The binder covers a surface where a helix, an exposed strand and neighbouring loops meet on a TonB C-terminal domain-containing protein from Hyphomicrobiales. All structures and binding outcomes here are computed predictions, not laboratory measurements.

Target sequence: MKRFALFGAAALFFCASSHPGFAQEKSCRQNNPVNTLEAMWDALGRCWQAPVGSKGMEVTVRFSLKRDGSLYGKPQITWLKKDGSERERKDFVASVFGALETVLPIPFTESMGKAVAGRPLTIRFSSRDPNEKTL

Starting binder, a 119-residue nanobody: QVQLVESGGGLVQAGGSLRLSCAASGSISSIIANGWYRQAPGKQRELVAAIYKSGSTSYADSVKGRFTISRDNAKNTVYLQMNSLKPGDTAVYYCNLNEWDGGFFEHYWGQGTQVTVSS

Computed backbone of the complex, before any changes:
């Protein structure tokens, strides 16, 4: 079974939620070693699924990775677009943090892990409306 | 700026087949994945199939073995071949592009195409 941090939370658990196995089996993850920045961006984004109603949502998140590709501390929101309801914004943010939790650790090669360790990453996540007229 | 346009939806009897197409236009940087999502009335949108930059694919358990996602890079078009359709496959199907653009992860969505499977 996958991870589950000890959140102390009620156990609810986890289990076989009747969830689509796709997301729960982490089939979106890449397990091949990551040795380039391009491969790192690909790996980081693979498991992100924007939620229903997220069109027009944007959040910018700052975080660092450890040498082993795991998260260094907690990601910080540095900017959040104020469109939509508070609930929609919370769901959008949760999708991003959930994607990071699912995809990490990144399977860095030794040299890539050394090069990336502690480096701050600031990344925008956005979901575009098909009819949005970007100016 | 990317636009996605779906086509190929329609009404089909159970056991039949349909092929959905999704044409992408505009400036596309680095594709992470193309995906097909569906949303039935009163249900949450779910990922049905994804094809990644490497060409590898993933499928929801409910469609595995019946649906095939593929991509024609020369035409910037993604397809979903849907065989052995069941009434439970009835939904609006949305094309999605997950893109990395030099500091941004972006999801782009199509407008959706209706698929209706009659018994």
């Amino acid at each position: 079974m996958k991870r589950f941090a000890l959140f102390g939370a009620a156990a609810l658990f986890f289990c076989a939620s009747s969830h689509p196995g796709f997301a729960q089996e982490k089939s979106c993850r890449q397990n091949n070693p990551v040795n380039t920045l391009e491969a790192m961006w690909d790996a980081l984004g693979r498991c992100w699924q924007a939620p229903v109603g997220s069109k027009g949502m944007e959040v910018t998140v700052r975080f660092s990775l450890k040498r082993d590709g795991s998260l260094y501390g907690k990601p910080q929101i540095t900017w959040l677009k104020k469109d939509g309801s508070e609930r929609e914004r919370k769901d959008f943010v949760a999708s991003v943090f959930g994607a990071l939790e699912t995809v990490l650790p990144i399977p860095f090669t030794e040299s890539m892990g050394k090069a990336v360790a502690g480096r701050p990453l600031t990344i925008r996540f956005s979901s575009r409306d098909p009819n949005e007229k970007t100016l | 700026q990317v636009q996605l346009v779906e086509s190929g939806g329609g009404l089909v009897q159970a056991g039949g087949s349909l092929r959905l197409s999704c044409a992408a236009s505009g400036s596309i940087s680095s594709i992470i994945a193309n995906g097909w999502y569906r949303q039935a009335p009163g249900k949450q949108r779910e990922l049905v199939a994804a094809i990644y930059k490497s060409g590898s694919t993933s499928y929801a358990d409910s469609v595995k073995g019946r649906f095939t996602i593929s991509r024609d890079n020369a035409k910037n078009t993604v397809y979903l071949q849907m065989n052995s359709l069941k009434p439970g496959d009835t939904a609006v199907y949305y094309c999605n592009l997950n893109e990395w653009d030099g500091g941004f992860f972006e999801h782009y969505w199509g407008q959706g195409t209706q698929v209706t499977v009659s018994s």

Numbering runs sequentially along each chain rather than following an antibody scheme. Residues belong to the binder unless marked as the target's.

## Round 1

Q: N98 in CDR3 hydrogen-bonds to the backbone of target G45. Relative to the starting design, our first reference, is N98→T a tighter or a looser binder?

A: Looser, by prediction. Threonine only grazes target G45, and framework contacts with target Q49 and K55 disappear. Its branched shape may fit poorly here.

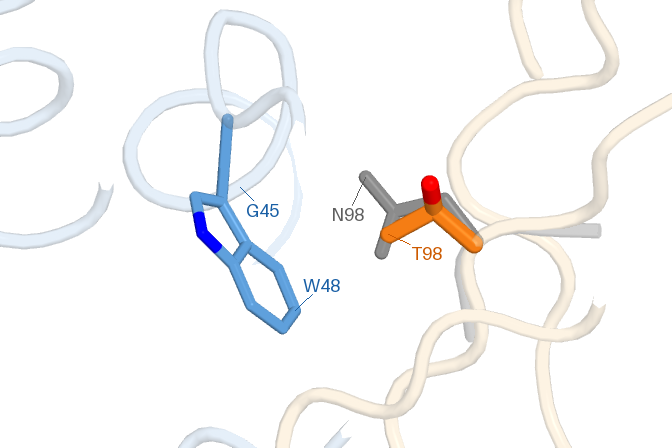
N98→T beside target G45 and W48, with the old side chain gray, the new one orange and target residues blue. Throughout, dashed lines are the polar contacts of just the one model drawn; the text follows the consensus of the predictions, so the two can differ.

## Round 2

Q: I32 in CDR1 rests against target D42, G45 and R46. Does I32→K bring about stronger binding?

A: No, predicted binding weakens greatly. No reliable pose emerges, so it is only an inference that this stretch of helix prefers a compact, nonpolar partner.

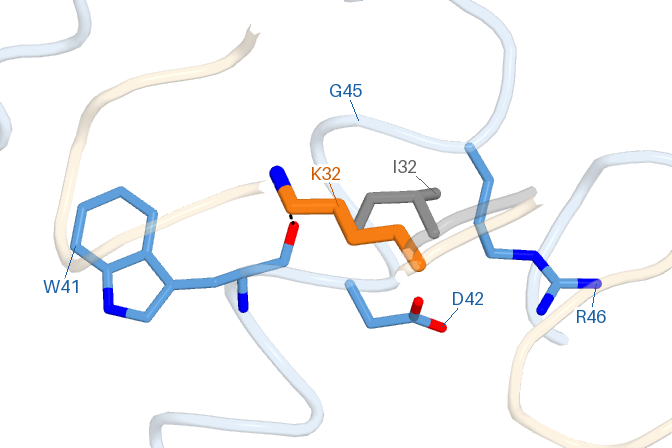
I32→K with target W41, D42, G45 and R46.

## Round 3

Q: In CDR3, F105 nestles among target W41, L44, G45, W48, I123 and F125, while H107 touches target W48, A50 and S127. Is F105→L with H107→F a gain-of-affinity pair?

A: No, it reduces computed affinity. Both keep their backbone bonds to the target strand, but leucine loses target W41, L44 and I123, and phenylalanine lacks histidine's hydrogen bond to the target W48 backbone. Either change could contribute.

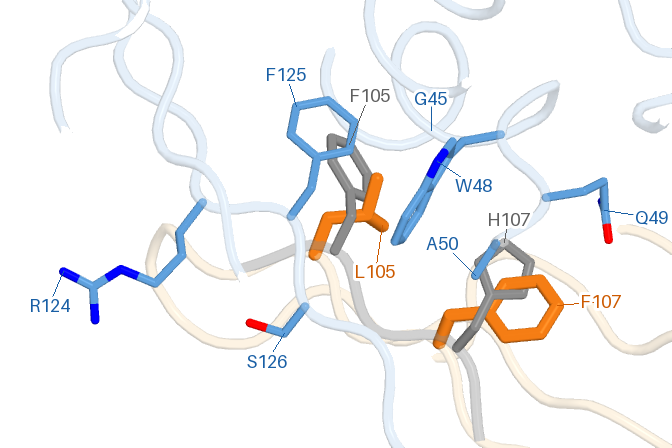
F105→L and H107→F with target G45, W48, Q49, A50 and F125.

## Round 4

Q: W100 in CDR3 lies against target W41 and I123. How does W100→M affect the binder compared with the reference?

A: It probably underperforms the reference by a wide margin. The variant cannot be placed with confidence, but flexible methionine may be a poor substitute for a broad ring on this hydrophobic patch.

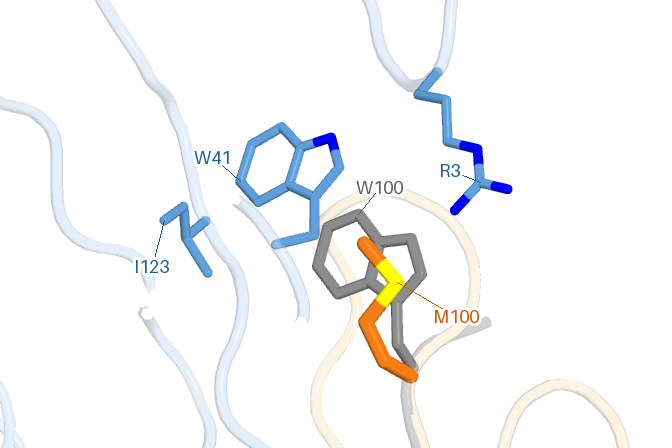
W100→M with target R3, W41 and I123.

## Round 5

Q: Y52 in CDR2 contacts target C28 and R46, and H107 meets target W48, A50 and S127. How does Y52→F with H107→W fare?

A: It fares far better in the prediction and becomes the reference. F52 keeps the same partners. W107 lies along target W48, Q49 and A50 with its backbone bonds intact, and framework Y37 gains a hydrogen bond to target Q49. The larger ring may cover this loop better, though neither change is tested alone.

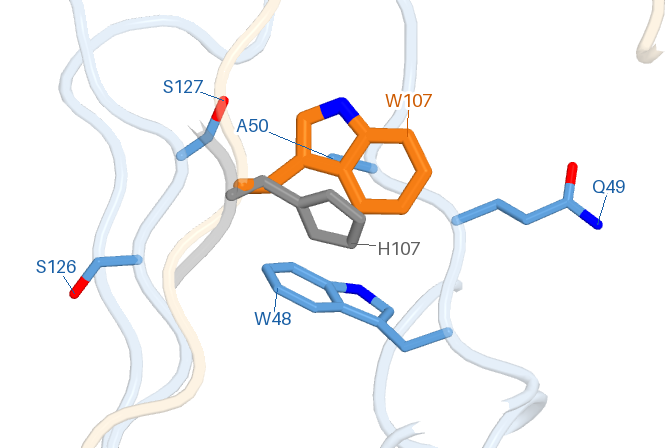
H107→W with target W48, Q49, A50, S126 and S127.

## Round 6

Q: A33 in CDR1 has no consistent contact with the target. After A33→R, does binding go down?

A: No, predicted binding goes up instead, and the change is kept. Arginine hydrogen-bonds to the target R46 backbone and touches target Q49, while framework Y37 and R45 pick up target F22. Its length probably bridges a gap that alanine cannot.

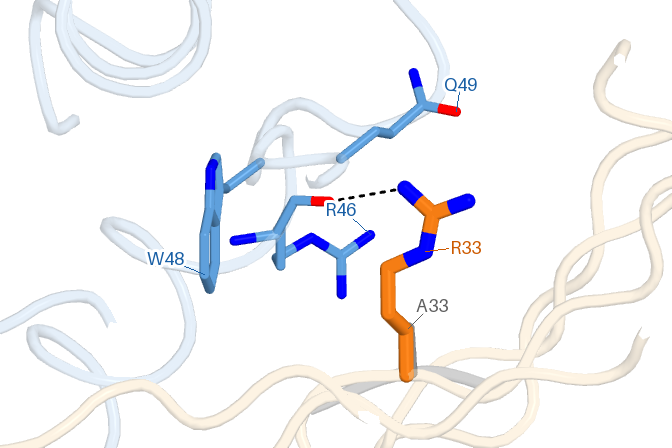
A33→R with target R46, W48 and Q49.

## Round 7

Q: S58 in CDR2 just brushes target S27, and F105 fills the hydrophobic pocket between the target's helix and strand. Is S58→N with F105→L tighter or looser than the reference?

A: Much looser, as modelled. N58 hydrogen-bonds to target S27, but leucine gives up target W41, L44 and I123, and the framework leaves target F22. The added bond apparently cannot offset the lost packing.

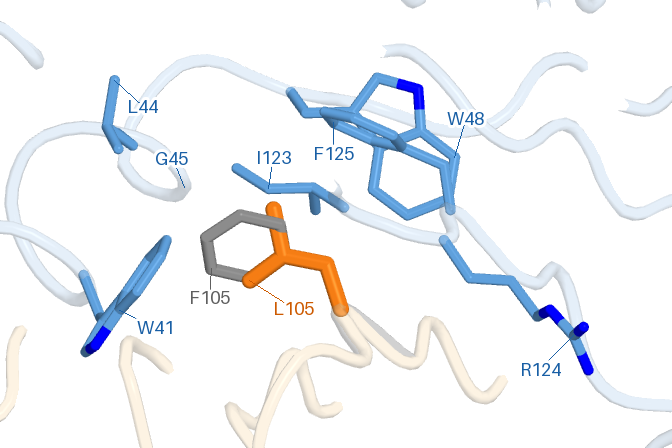
F105→L with target W41, L44, W48, I123 and F125.

## Round 8

Q: The F105 ring spans that pocket from target W41 to target F125. Does F105→L alone bring about stronger binding?

A: No, computed binding weakens sharply. Leucine keeps the backbone bonds but loses target W41, L44 and W48. This isolates the change and suggests that hydrophobicity is not enough without the ring's size and flat shape.

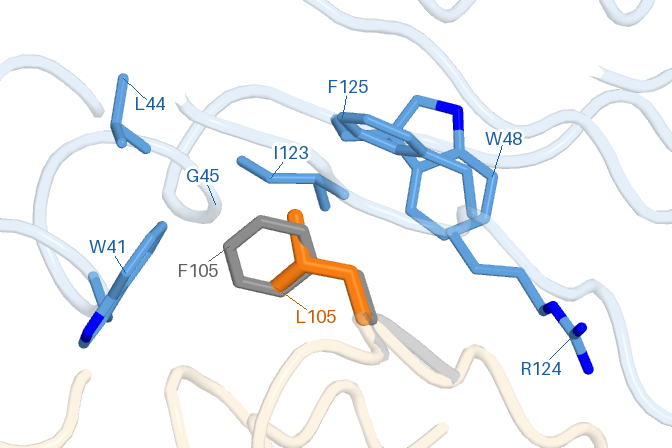
F105→L with target W41, L44, G45, W48 and F125.

## Round 9

Q: S54 in CDR2 lightly touches target R46, and F104 in CDR3 leans on target R124. Do S54→D and F104→T together give a gain in affinity?

A: Yes, predicted affinity improves, and both enter the reference. D54 forms a salt bridge with target R46, while T104 still meets target R124. The charge pairing is a plausible cause, but the contributions cannot be separated.

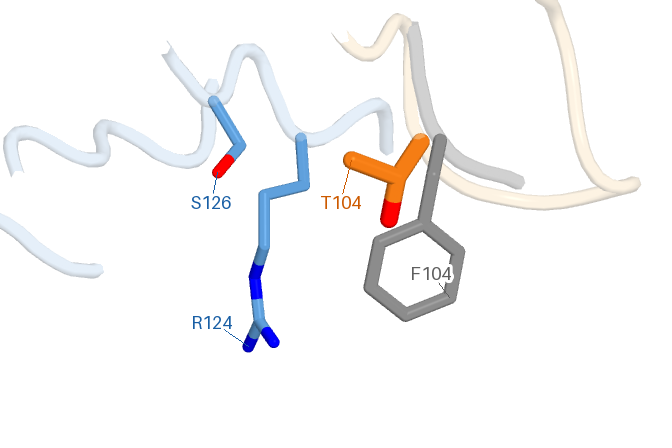
F104→T with target R124 and S126.

## Round 10

Q: F52 sits against target C28 and R46, while F105 fills the pocket and pairs with the backbone of target R124 and S126. How does F52→W with F105→P compare with the reference?

A: It probably falls far short. The pose shifts, W52 only skims target D42 and R46, and proline's packing is limited to target W41 and I123. Proline has no amide hydrogen, which likely explains the lost backbone bond to target S126, though the bulkier W52 may also hurt.

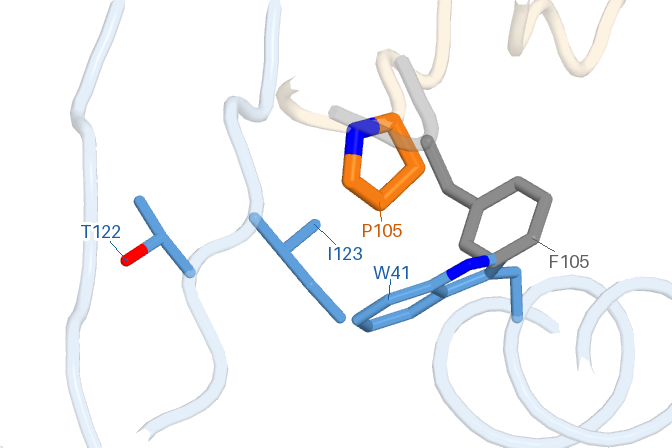
F105→P with target W41, T122 and I123, the old binder overlaid on the new pose.

## Round 11

Q: In CDR3, N98 bonds to the backbone of target G45, and G103 to that of target R124. How does N98→S with G103→N fare?

A: About equally, by prediction, so the reference stays. S98 has no stable target contact, while N103 keeps the backbone bond. Unless the changes offset each other, the hydrogen bond from N98 seems dispensable.

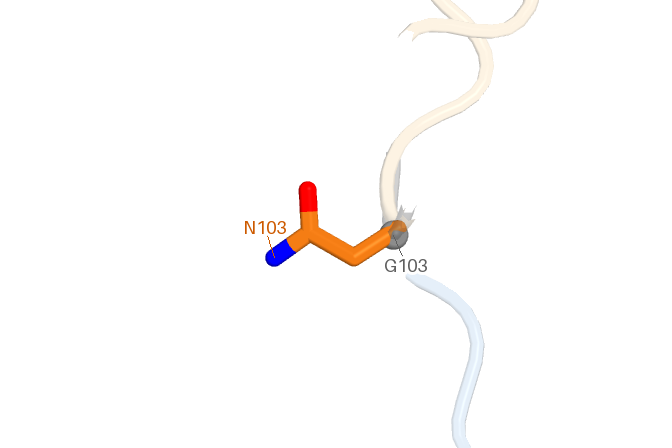
G103→N, with no target residue near enough to be drawn.

## Round 12

Q: R33 bonds to the target R46 backbone, and F105 occupies the pocket. After R33→K and F105→L, does binding go down?

A: Yes, it is expected to go down. Lysine scarcely reaches target R46 and W48, leucine loses target W41 and L44, and the framework releases target F22. Leucine alone is costly in round 8, so lysine's share is unclear.

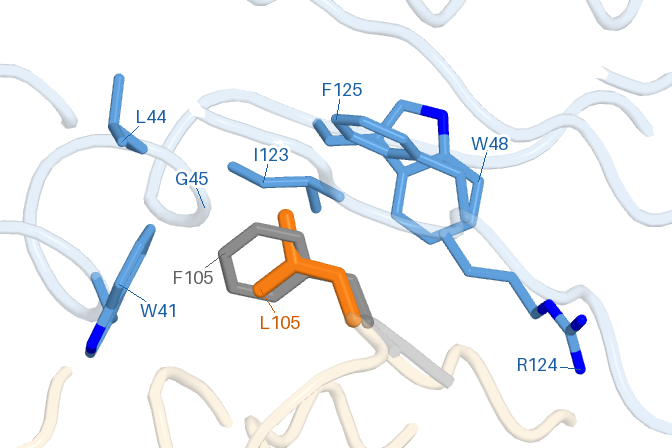
F105→L with target W41, L44, W48, I123 and F125.

## Round 13

Q: F105 sits in the pocket, and W107 covers target W48, Q49 and A50. Is F105→L with W107→F a tighter or a looser binder?

A: Looser, as computed. F107 keeps tryptophan's partners, whereas leucine again loses target W41 and L44, making it the likelier cause. The contacts do not clearly explain why the drop is milder than in round 8.

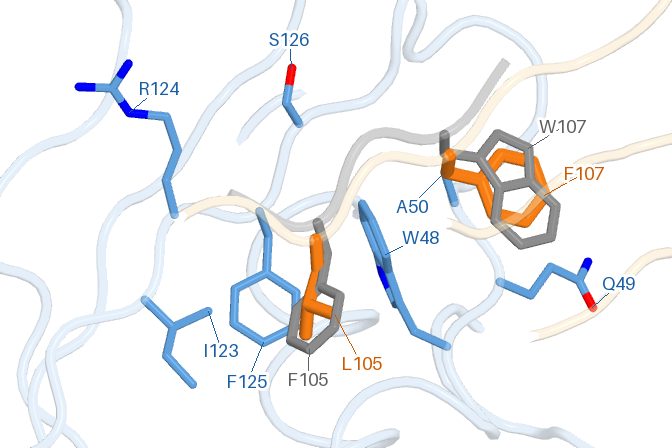
F105→L and W107→F with target W48, Q49, A50, I123 and F125.

## Round 14

Q: R33 reaches the target R46 backbone, and W107 lies over the adjoining target loop. Does R33→H with W107→V bring about stronger binding?

A: No, modelled binding weakens. Histidine bonds to the backbone of target R46 and W48 and touches target F22, while valine trades target Q49 for target S127. Losing the broad ring may outweigh the added contacts, but neither change is isolated.

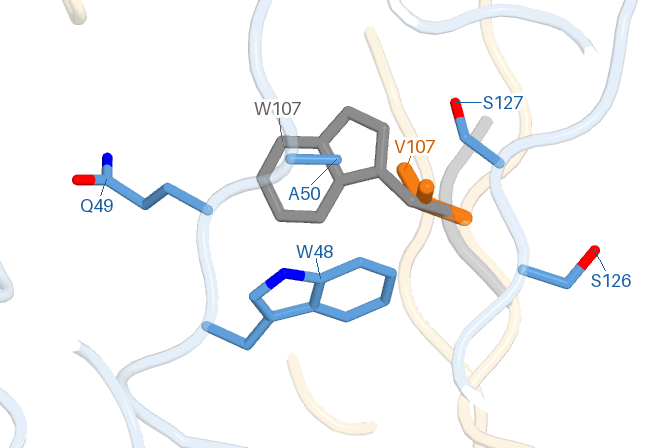
W107→V with target W48, Q49, A50, S126 and S127.

## Round 15

Q: F52 rests on target C28 and R46, and T104 on target R124. Is F52→E with T104→Q a gain-of-affinity pair?

A: No, it reduces predicted affinity. E52 forms a salt bridge with target R46, and Q104 hydrogen-bonds to target S126 and R128. However, position 52 loses target C28, I32 loses target G45, and R33 loses its bond to the target backbone. The new polar contacts may not repay the disturbed packing.

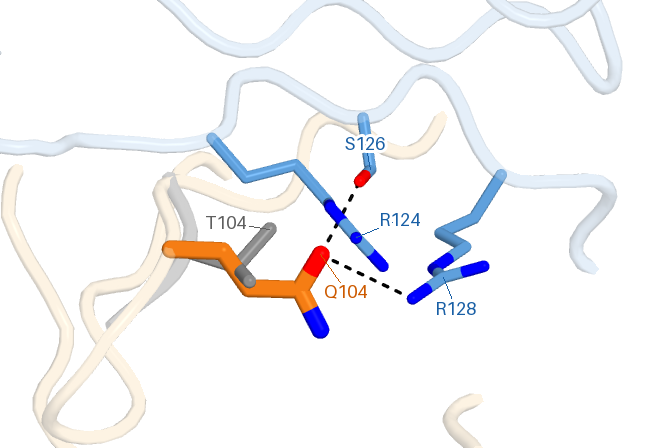
T104→Q with target R124, S126 and R128.

## What the target favors

The best design comes from round 9 and carries A33→R, Y52→F, S54→D, F104→T and H107→W. It is predicted to bind far better than the start, with a confidently modelled interface.

Final sequence: QVQLVESGGGLVQAGGSLRLSCAASGSISSIIRNGWYRQAPGKQRELVAAIFKDGSTSYADSVKGRFTISRDNAKNTVYLQMNSLKPGDTAVYYCNLNEWDGGTFEWYWGQGTQVTVSS

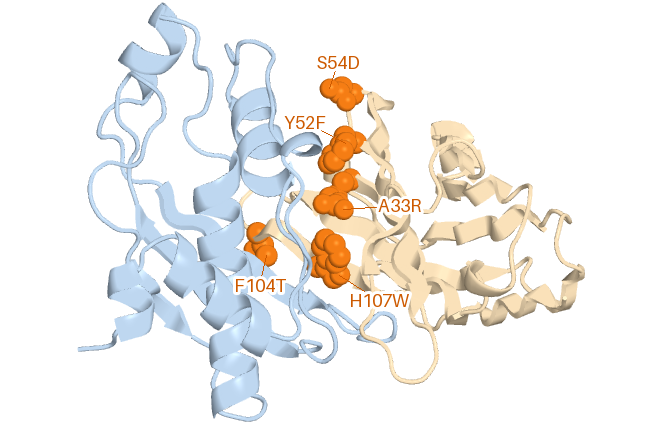
The final complex, with the target pale blue, the binder pale orange and side chains that differ from the start as orange spheres.

The predictions favor a CDR3 that pairs its backbone with target R124, S126 and R128 while laying aromatic rings on the nearby hydrophobic surface. Single changes support W100 and F105, and paired changes point to W107. Position 104 does not appear to need a ring.

Along the target helix, they favor nonpolar I32 and a long hydrogen-bond donor, arginine, at position 33. F52 and acidic D54 appear to suit target R46, although each arrives alongside another change.

They argue against leucine or proline at 105, methionine at 100, lysine at 32 and threonine at 98, and against giving up close packing for extra hydrogen bonds or salt bridges.